The target is a putative transcriptional regulator from Salmonella enterica, possibly just one domain of it: MSEGFRNELEALAAPSREHRRLEAGVMKALLVQLCDGHYLSVAVMEILLGRKAQSIRQNYLKPMVDSKQLKLAFPNKPNSPKQGYTLS

The starting binder is a nanobody of 119 residues: QVKLQESGGGLVQPGGSLRLSCASSVPLSHAIYLGWYRQAPGKQRELVAGIQSNGVTDYADSVKGRFTISRDDAKNTVFLQMNSLTTEDTAVYYCNALIHRRGVTKFYWGQGTQVTVSS

Modelled complex:
């Protein structure tokens, strides 16, 4: 991941890091923007969003994959530690 | 399309105040998040204030109690009132909006306005 690309993602994710509570609609929209055009792992999302990976998975990634807003890099291994998410 | 334009920056002494404005070309009701970021030379862009569509505001710890974000939907304008300024507040300030239009939600950025706090 290039420095410029990382800096762009960090700026986009800042509302999640700076605010204790963020409306679900805002968080979903952040995730859509972060995942547009590439795969991101939940480990990278944890750093960018400043939230625990379990919370991101349970509250957003699983529902968004189920609703086809996001798709998995490894759809046959949903709990893979190498899993990535991108915009459908 | 969507255009955000900041104004109100300038040179101010420590302890002074400035009010920044951000004019939007689309109704603010289309925004689900409105924010002010700043970037000092050699530093990363950081969020200093935000307001969610439900009206909840949040601030970076470094500006809390000194800065106030607000919106005037009739004027399609977002404001940042900056009080008790210090040299650490010197930066280019950017307006930012997460706007939902035509089924698509995207971030939009203004071009920035310079704020310089110097004695």

Residues are numbered sequentially along each chain, not by an antibody scheme. All structures and binding changes described here are computed, not measured.

The site comprises two helical stretches of the target and the loop between them, which includes His19 and Glu23. The binder's framework meets the earlier stretch, around Ala11 and Pro15, and CDR2 faces the loop. CDR1 reaches target Pro15, His19 and Val26, while CDR3 lies against Leu12, Ala29, Leu30 and Gln33. Each mutant is made from the running best and compared with it, beginning with the starting design.

The mutant Y33W with G50A comes out far behind in the prediction. In CDR1, binder Tyr33 packs against target Pro15, His19 and Val26 and hydrogen-bonds to His19, which Gly50 of CDR2 only grazes. The mutant has no reliable bound structure. Both replacements add bulk near the histidine, so crowding is plausible, though either could be responsible.

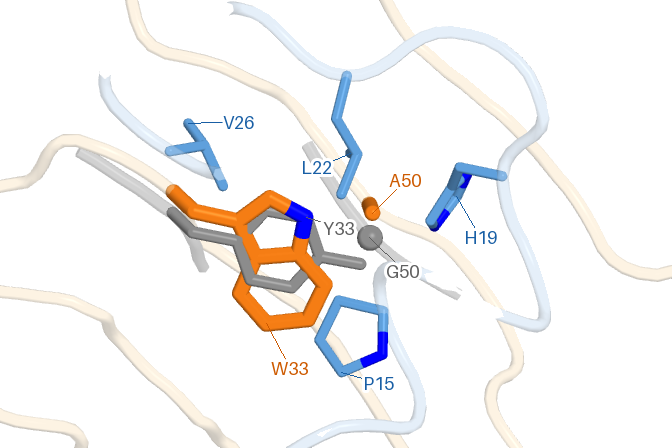
Y33W and G50A near target Pro15, His19 and Val26, with old side chains gray, new ones orange and target residues blue. Throughout, dashed lines are the polar contacts of just the one model drawn; a bond that most other predictions lack is treated as absent in the text.

Combining Y33L with K106L gives a large predicted loss. Binder Leu33 still reaches target Pro15 and His19, but loses Val26 and has no hydroxyl for the hydrogen bond. In CDR3, Leu106 gives up the lysine's contact with target Gln33. The binder shifts, and its framework Tyr37 moves from target Ala11 to Glu18.

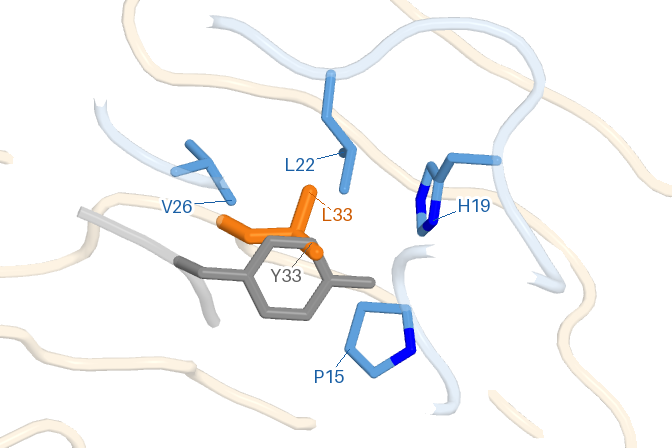
Y33L beside target Pro15, His19 and Val26.

With G50M and F107W, the binder falls far behind in the prediction. Its Phe107 had rested on target Leu12 and Leu30, and no dependable pose remains. Either the larger ring or a long side chain in place of glycine may be too much to accommodate.

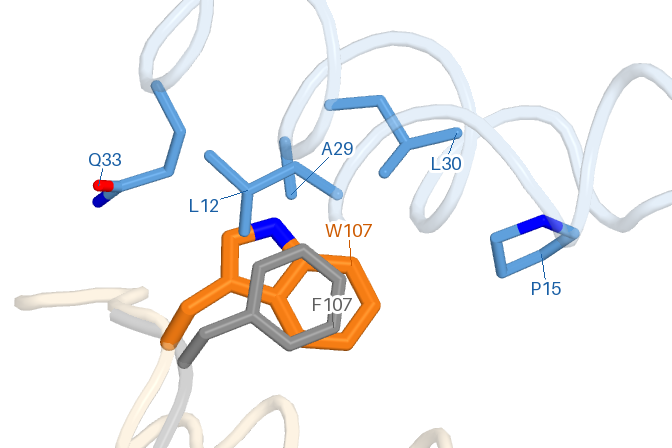
F107W among target Leu12, Leu30 and Gln33.

The CDR2 pair S53G and D58F comes out ahead in the prediction and becomes the running best. Binder Asp58 hydrogen-bonded to target His19; Phe58 instead packs against both His19 and Glu18. Gly53 brushes target Glu23, where serine made no lasting contact. Elsewhere the binder gains packing through Gln52 and Trp109 but loses hydrogen bonds from Asn54 and Thr105. Covering more surface while removing a negative charge near Glu18 may outweigh the lost bonds, although the glycine could also contribute.

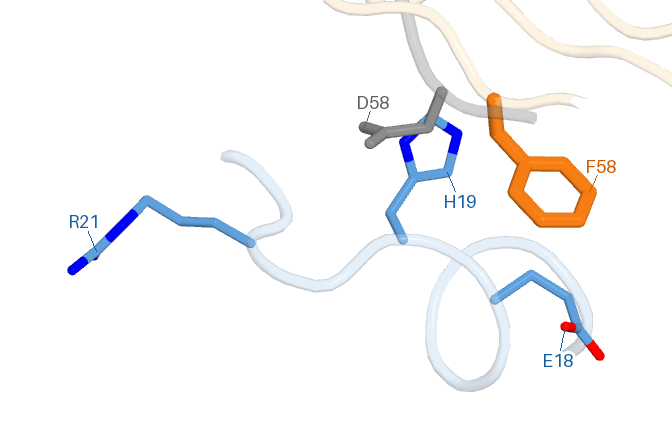
D58F beside target Glu18, His19 and Arg21.

A large predicted loss follows G50Q with F58M. The ring that covered target Glu18 and His19 becomes a flexible chain, position 50 again grows, and the mutant cannot be placed with confidence. The two effects cannot be separated.

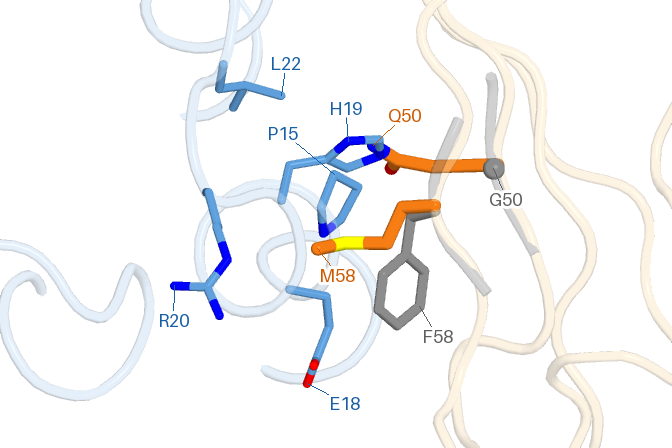
F58M and G50Q, overlaid on the earlier pose, near target Pro15, Glu18 and His19.

R101L leaves the prediction essentially unchanged and is not kept. Neither arginine nor leucine at this CDR3 position makes steady contact with the target, which probably explains why the charge matters so little.

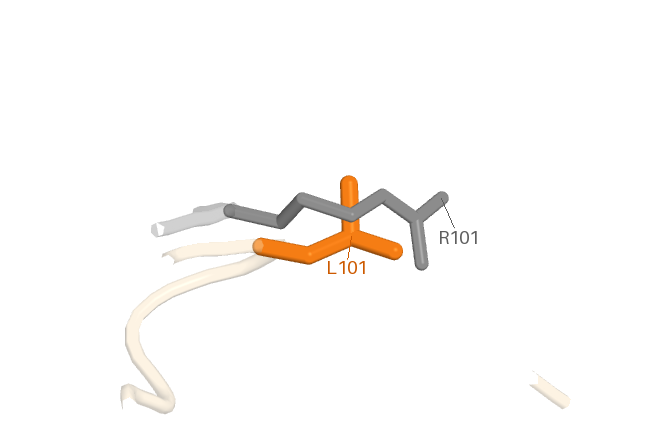
R101L, with no target residue close enough to draw.

On its own, Y33K produces a large predicted loss, with no trustworthy pose. Lysine can donate hydrogen bonds, but offers no flat ring to target Pro15, His19 and Val26. Taken with the tryptophan and leucine mutants, this suggests that the site needs tyrosine's particular combination of shape and hydroxyl.

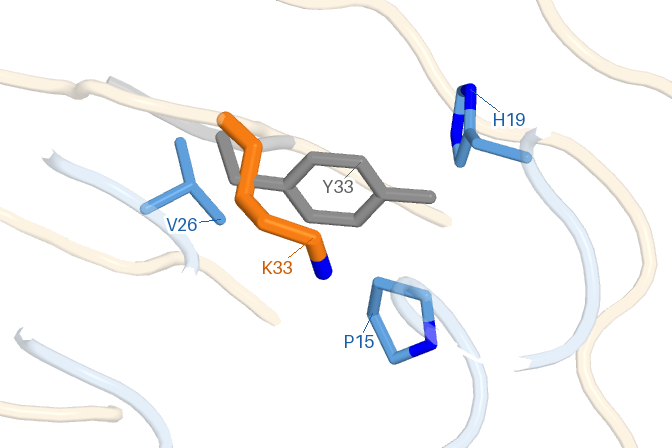
Y33K, overlaid on the earlier pose, near target Pro15, His19 and Val26.

G50H together with Q52Y also ends far behind in the prediction. Binder Gln52 hydrogen-bonds to target His19 and to the backbone of Arg21 and Glu23, and packs against Leu22. Tyrosine is unlikely to reproduce that amide network, and histidine adds another ring close by. No convincing complex emerges.

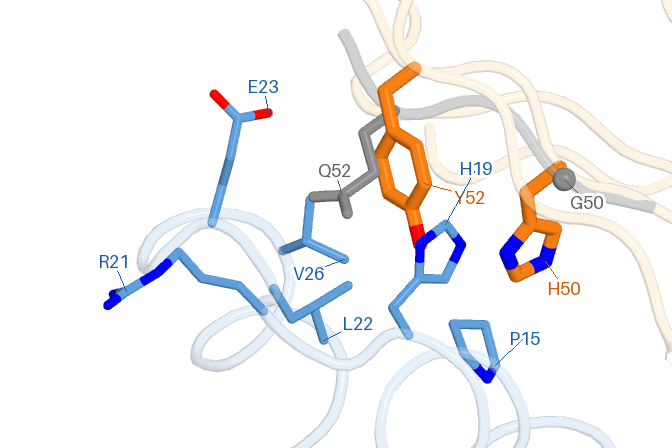
Q52Y and G50H, overlaid on the earlier pose, near target His19, Arg21, Leu22 and Glu23.

The mutant carrying G50S and T57N shows a predicted loss. Binder Ser50 grazes target His19 as glycine did, while Asn57 loses threonine's light touch on it. The framework gains contacts with target Pro15 and Glu18, but Ile32 leaves Val26, Tyr33 leaves Pro15, and Tyr37 loses its bond to Ala11. Small replacements can evidently unsettle contacts some distance away.

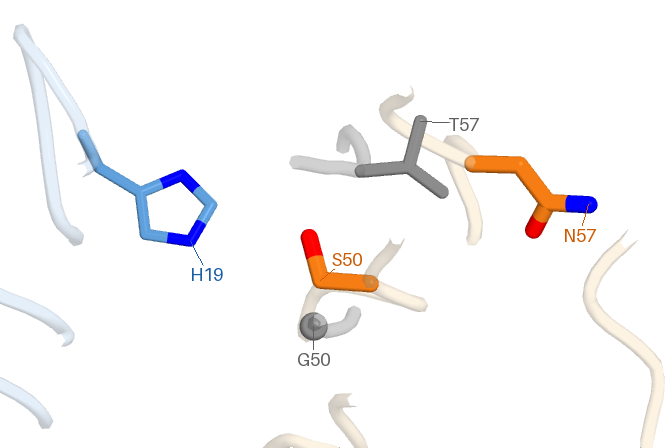
G50S and T57N beside target His19.

K106D comes out far behind in the prediction. Binder Lys106 only skims target Gln33, whereas aspartate hydrogen-bonds to it. Meanwhile, binder Leu98 loses target Val26 and Trp109 loses Leu12. The new bond may come at the expense of packing, or the charge reversal may be costly; the contacts do not fully explain so large a loss.

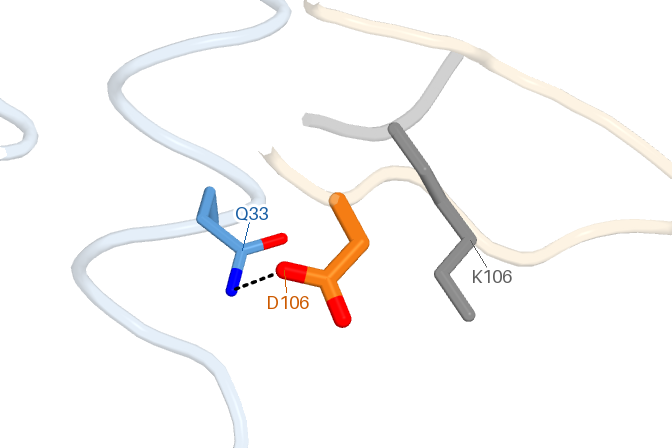
K106D beside target Gln33.

N54G with T105V yields a predicted gain, and both enter the running best. Binder Asn54 packed against target Glu23, and Gly54 now hydrogen-bonds to it through the backbone, perhaps helped by glycine's conformational freedom. Val105 keeps threonine's packing on target Ala29 and restores the backbone bond to Gln33. A methyl in place of a hydroxyl should suit the nonpolar alanine, but neither replacement is tested alone.

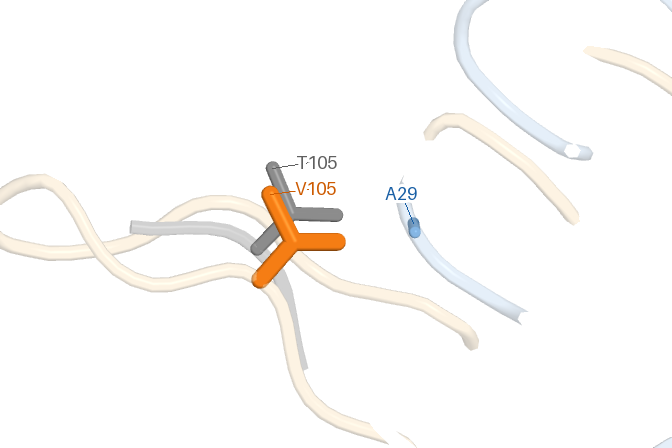
T105V against target Ala29.

Pairing F58E with the reversion V105T puts the binder behind in the prediction. Its Glu58 keeps contact with target His19 but loses Glu18, possibly through repulsion between like charges. Thr105 makes the same contacts as valine, so the bond to target Gln33 does not require valine. The visible change is at position 58, although both replacements may matter.

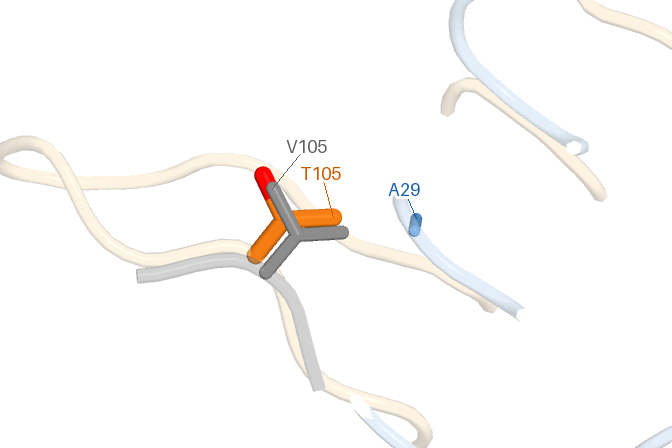
V105T against target Ala29.

The single replacement F107L comes out ahead in the prediction and is carried forward. Binder Leu107 keeps target Leu12, exchanges Leu30 for Gln33, and adds a backbone hydrogen bond to Gln33. A smaller hydrophobic side chain may let CDR3 settle closer to the helix, which would also fit the loss seen in the mutant containing tryptophan here.

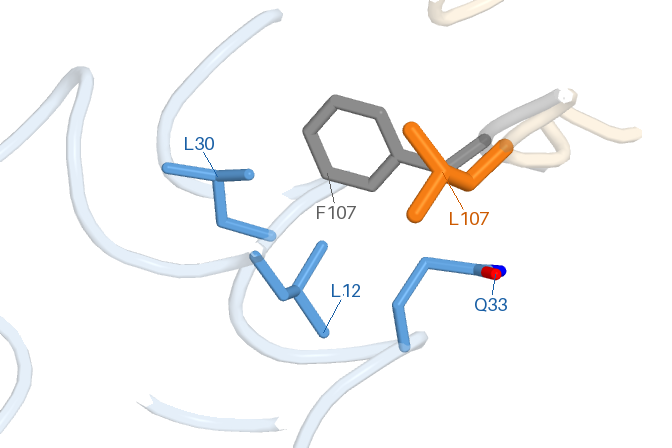
F107L among target Leu12, Leu30 and Gln33.

Q52N brings a large predicted loss and leaves the pose uncertain. Asparagine retains the amide but is shorter by a methylene group. Binder Gln52 spans the target loop from His19 to Glu23, so its reach appears to be as important as its chemistry.

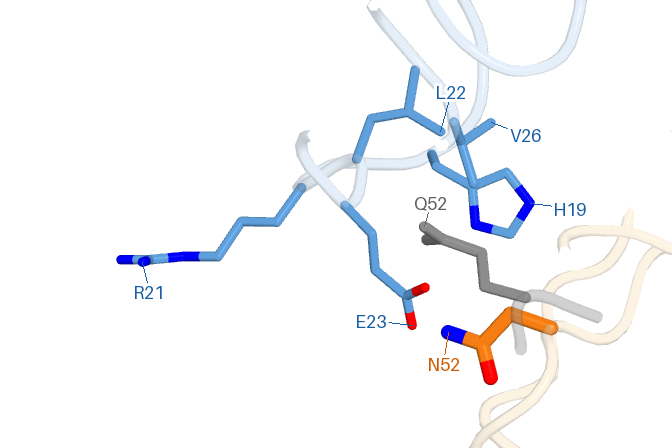
Q52N, overlaid on the earlier pose, near target His19, Arg21, Leu22 and Glu23.

The CDR3 mutant L98S with V105G lands far behind in the prediction. Binder Leu98 packed on target Ala29 and Leu30, and Val105 on Ala29; their replacements make only glancing contact. The backbone bonds from positions 105 and 107 to target Gln33 disappear, as does Trp109's packing on Ala11. A new contact between binder Val104 and target Val32 apparently cannot offset the lost hydrophobic cover.

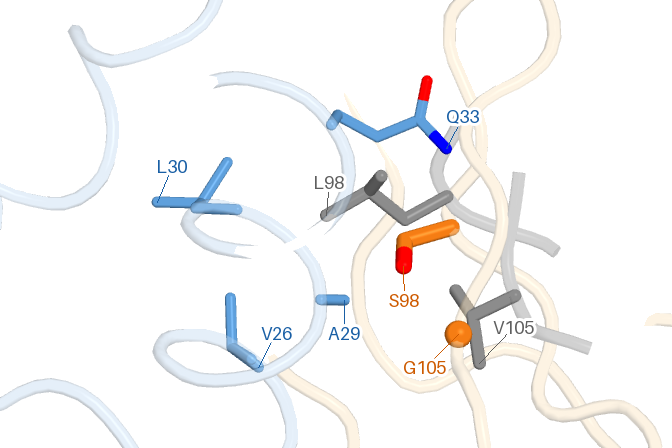
L98S and V105G near target Ala29, Leu30 and Gln33.

For G50T, the result is a large predicted loss, with no reliable pose. Here the replacement of binder Gly50 stands alone. Every mutant with a side chain at this position comes out behind, and only the one with serine retains a credible pose. Glycine's slight contact with target His19 may therefore mark a place with almost no spare room.

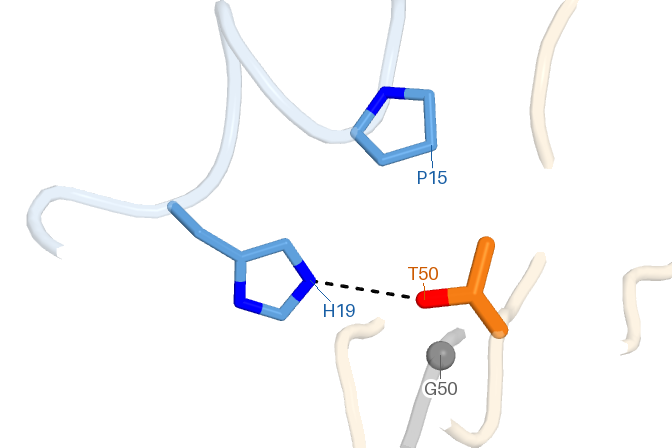
G50T near target Pro15 and His19.

The best design overall carries S53G, N54G, D58F, T105V and F107L. It has a confidently modelled interface and comes out far ahead of the start in the prediction.

Its sequence is: QVKLQESGGGLVQPGGSLRLSCASSVPLSHAIYLGWYRQAPGKQRELVAGIQGGGVTFYADSVKGRFTISRDDAKNTVFLQMNSLTTEDTAVYYCNALIHRRGVVKLYWGQGTQVTVSS

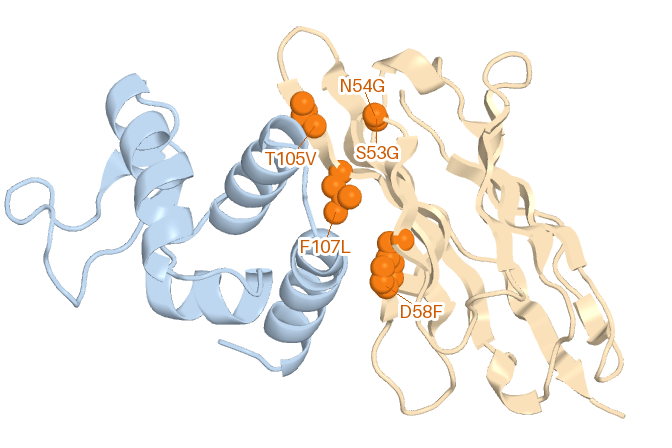
The final complex, with the target pale blue, the binder pale orange and the side chains that differ from the start as orange spheres.

For this target, the predictions favor a close fit around His19. The binder supplies it with the ring and hydroxyl of Tyr33, the full-length amide of Gln52 and no side chain at position 50. Phenylalanine at 58 and glycines at 53 and 54 accompany gains, though only in paired replacements. Along the target helix from Ala29 to Gln33, the predictions favor medium-sized hydrophobic side chains, binder Leu98, Val105 and Leu107, with backbone hydrogen bonds to Gln33. Binder Ile32 covers target Val26, and framework Tyr37, Gln44, Leu47 and Trp109 hold the stretch from Asn7 to Glu18, though none of these is varied. The changes to avoid, by prediction, are added bulk at binder position 50, replacement of Tyr33 or Gln52, acidic residues at 58 or 106, and stripping the hydrophobic side chains from 98 and 105 together.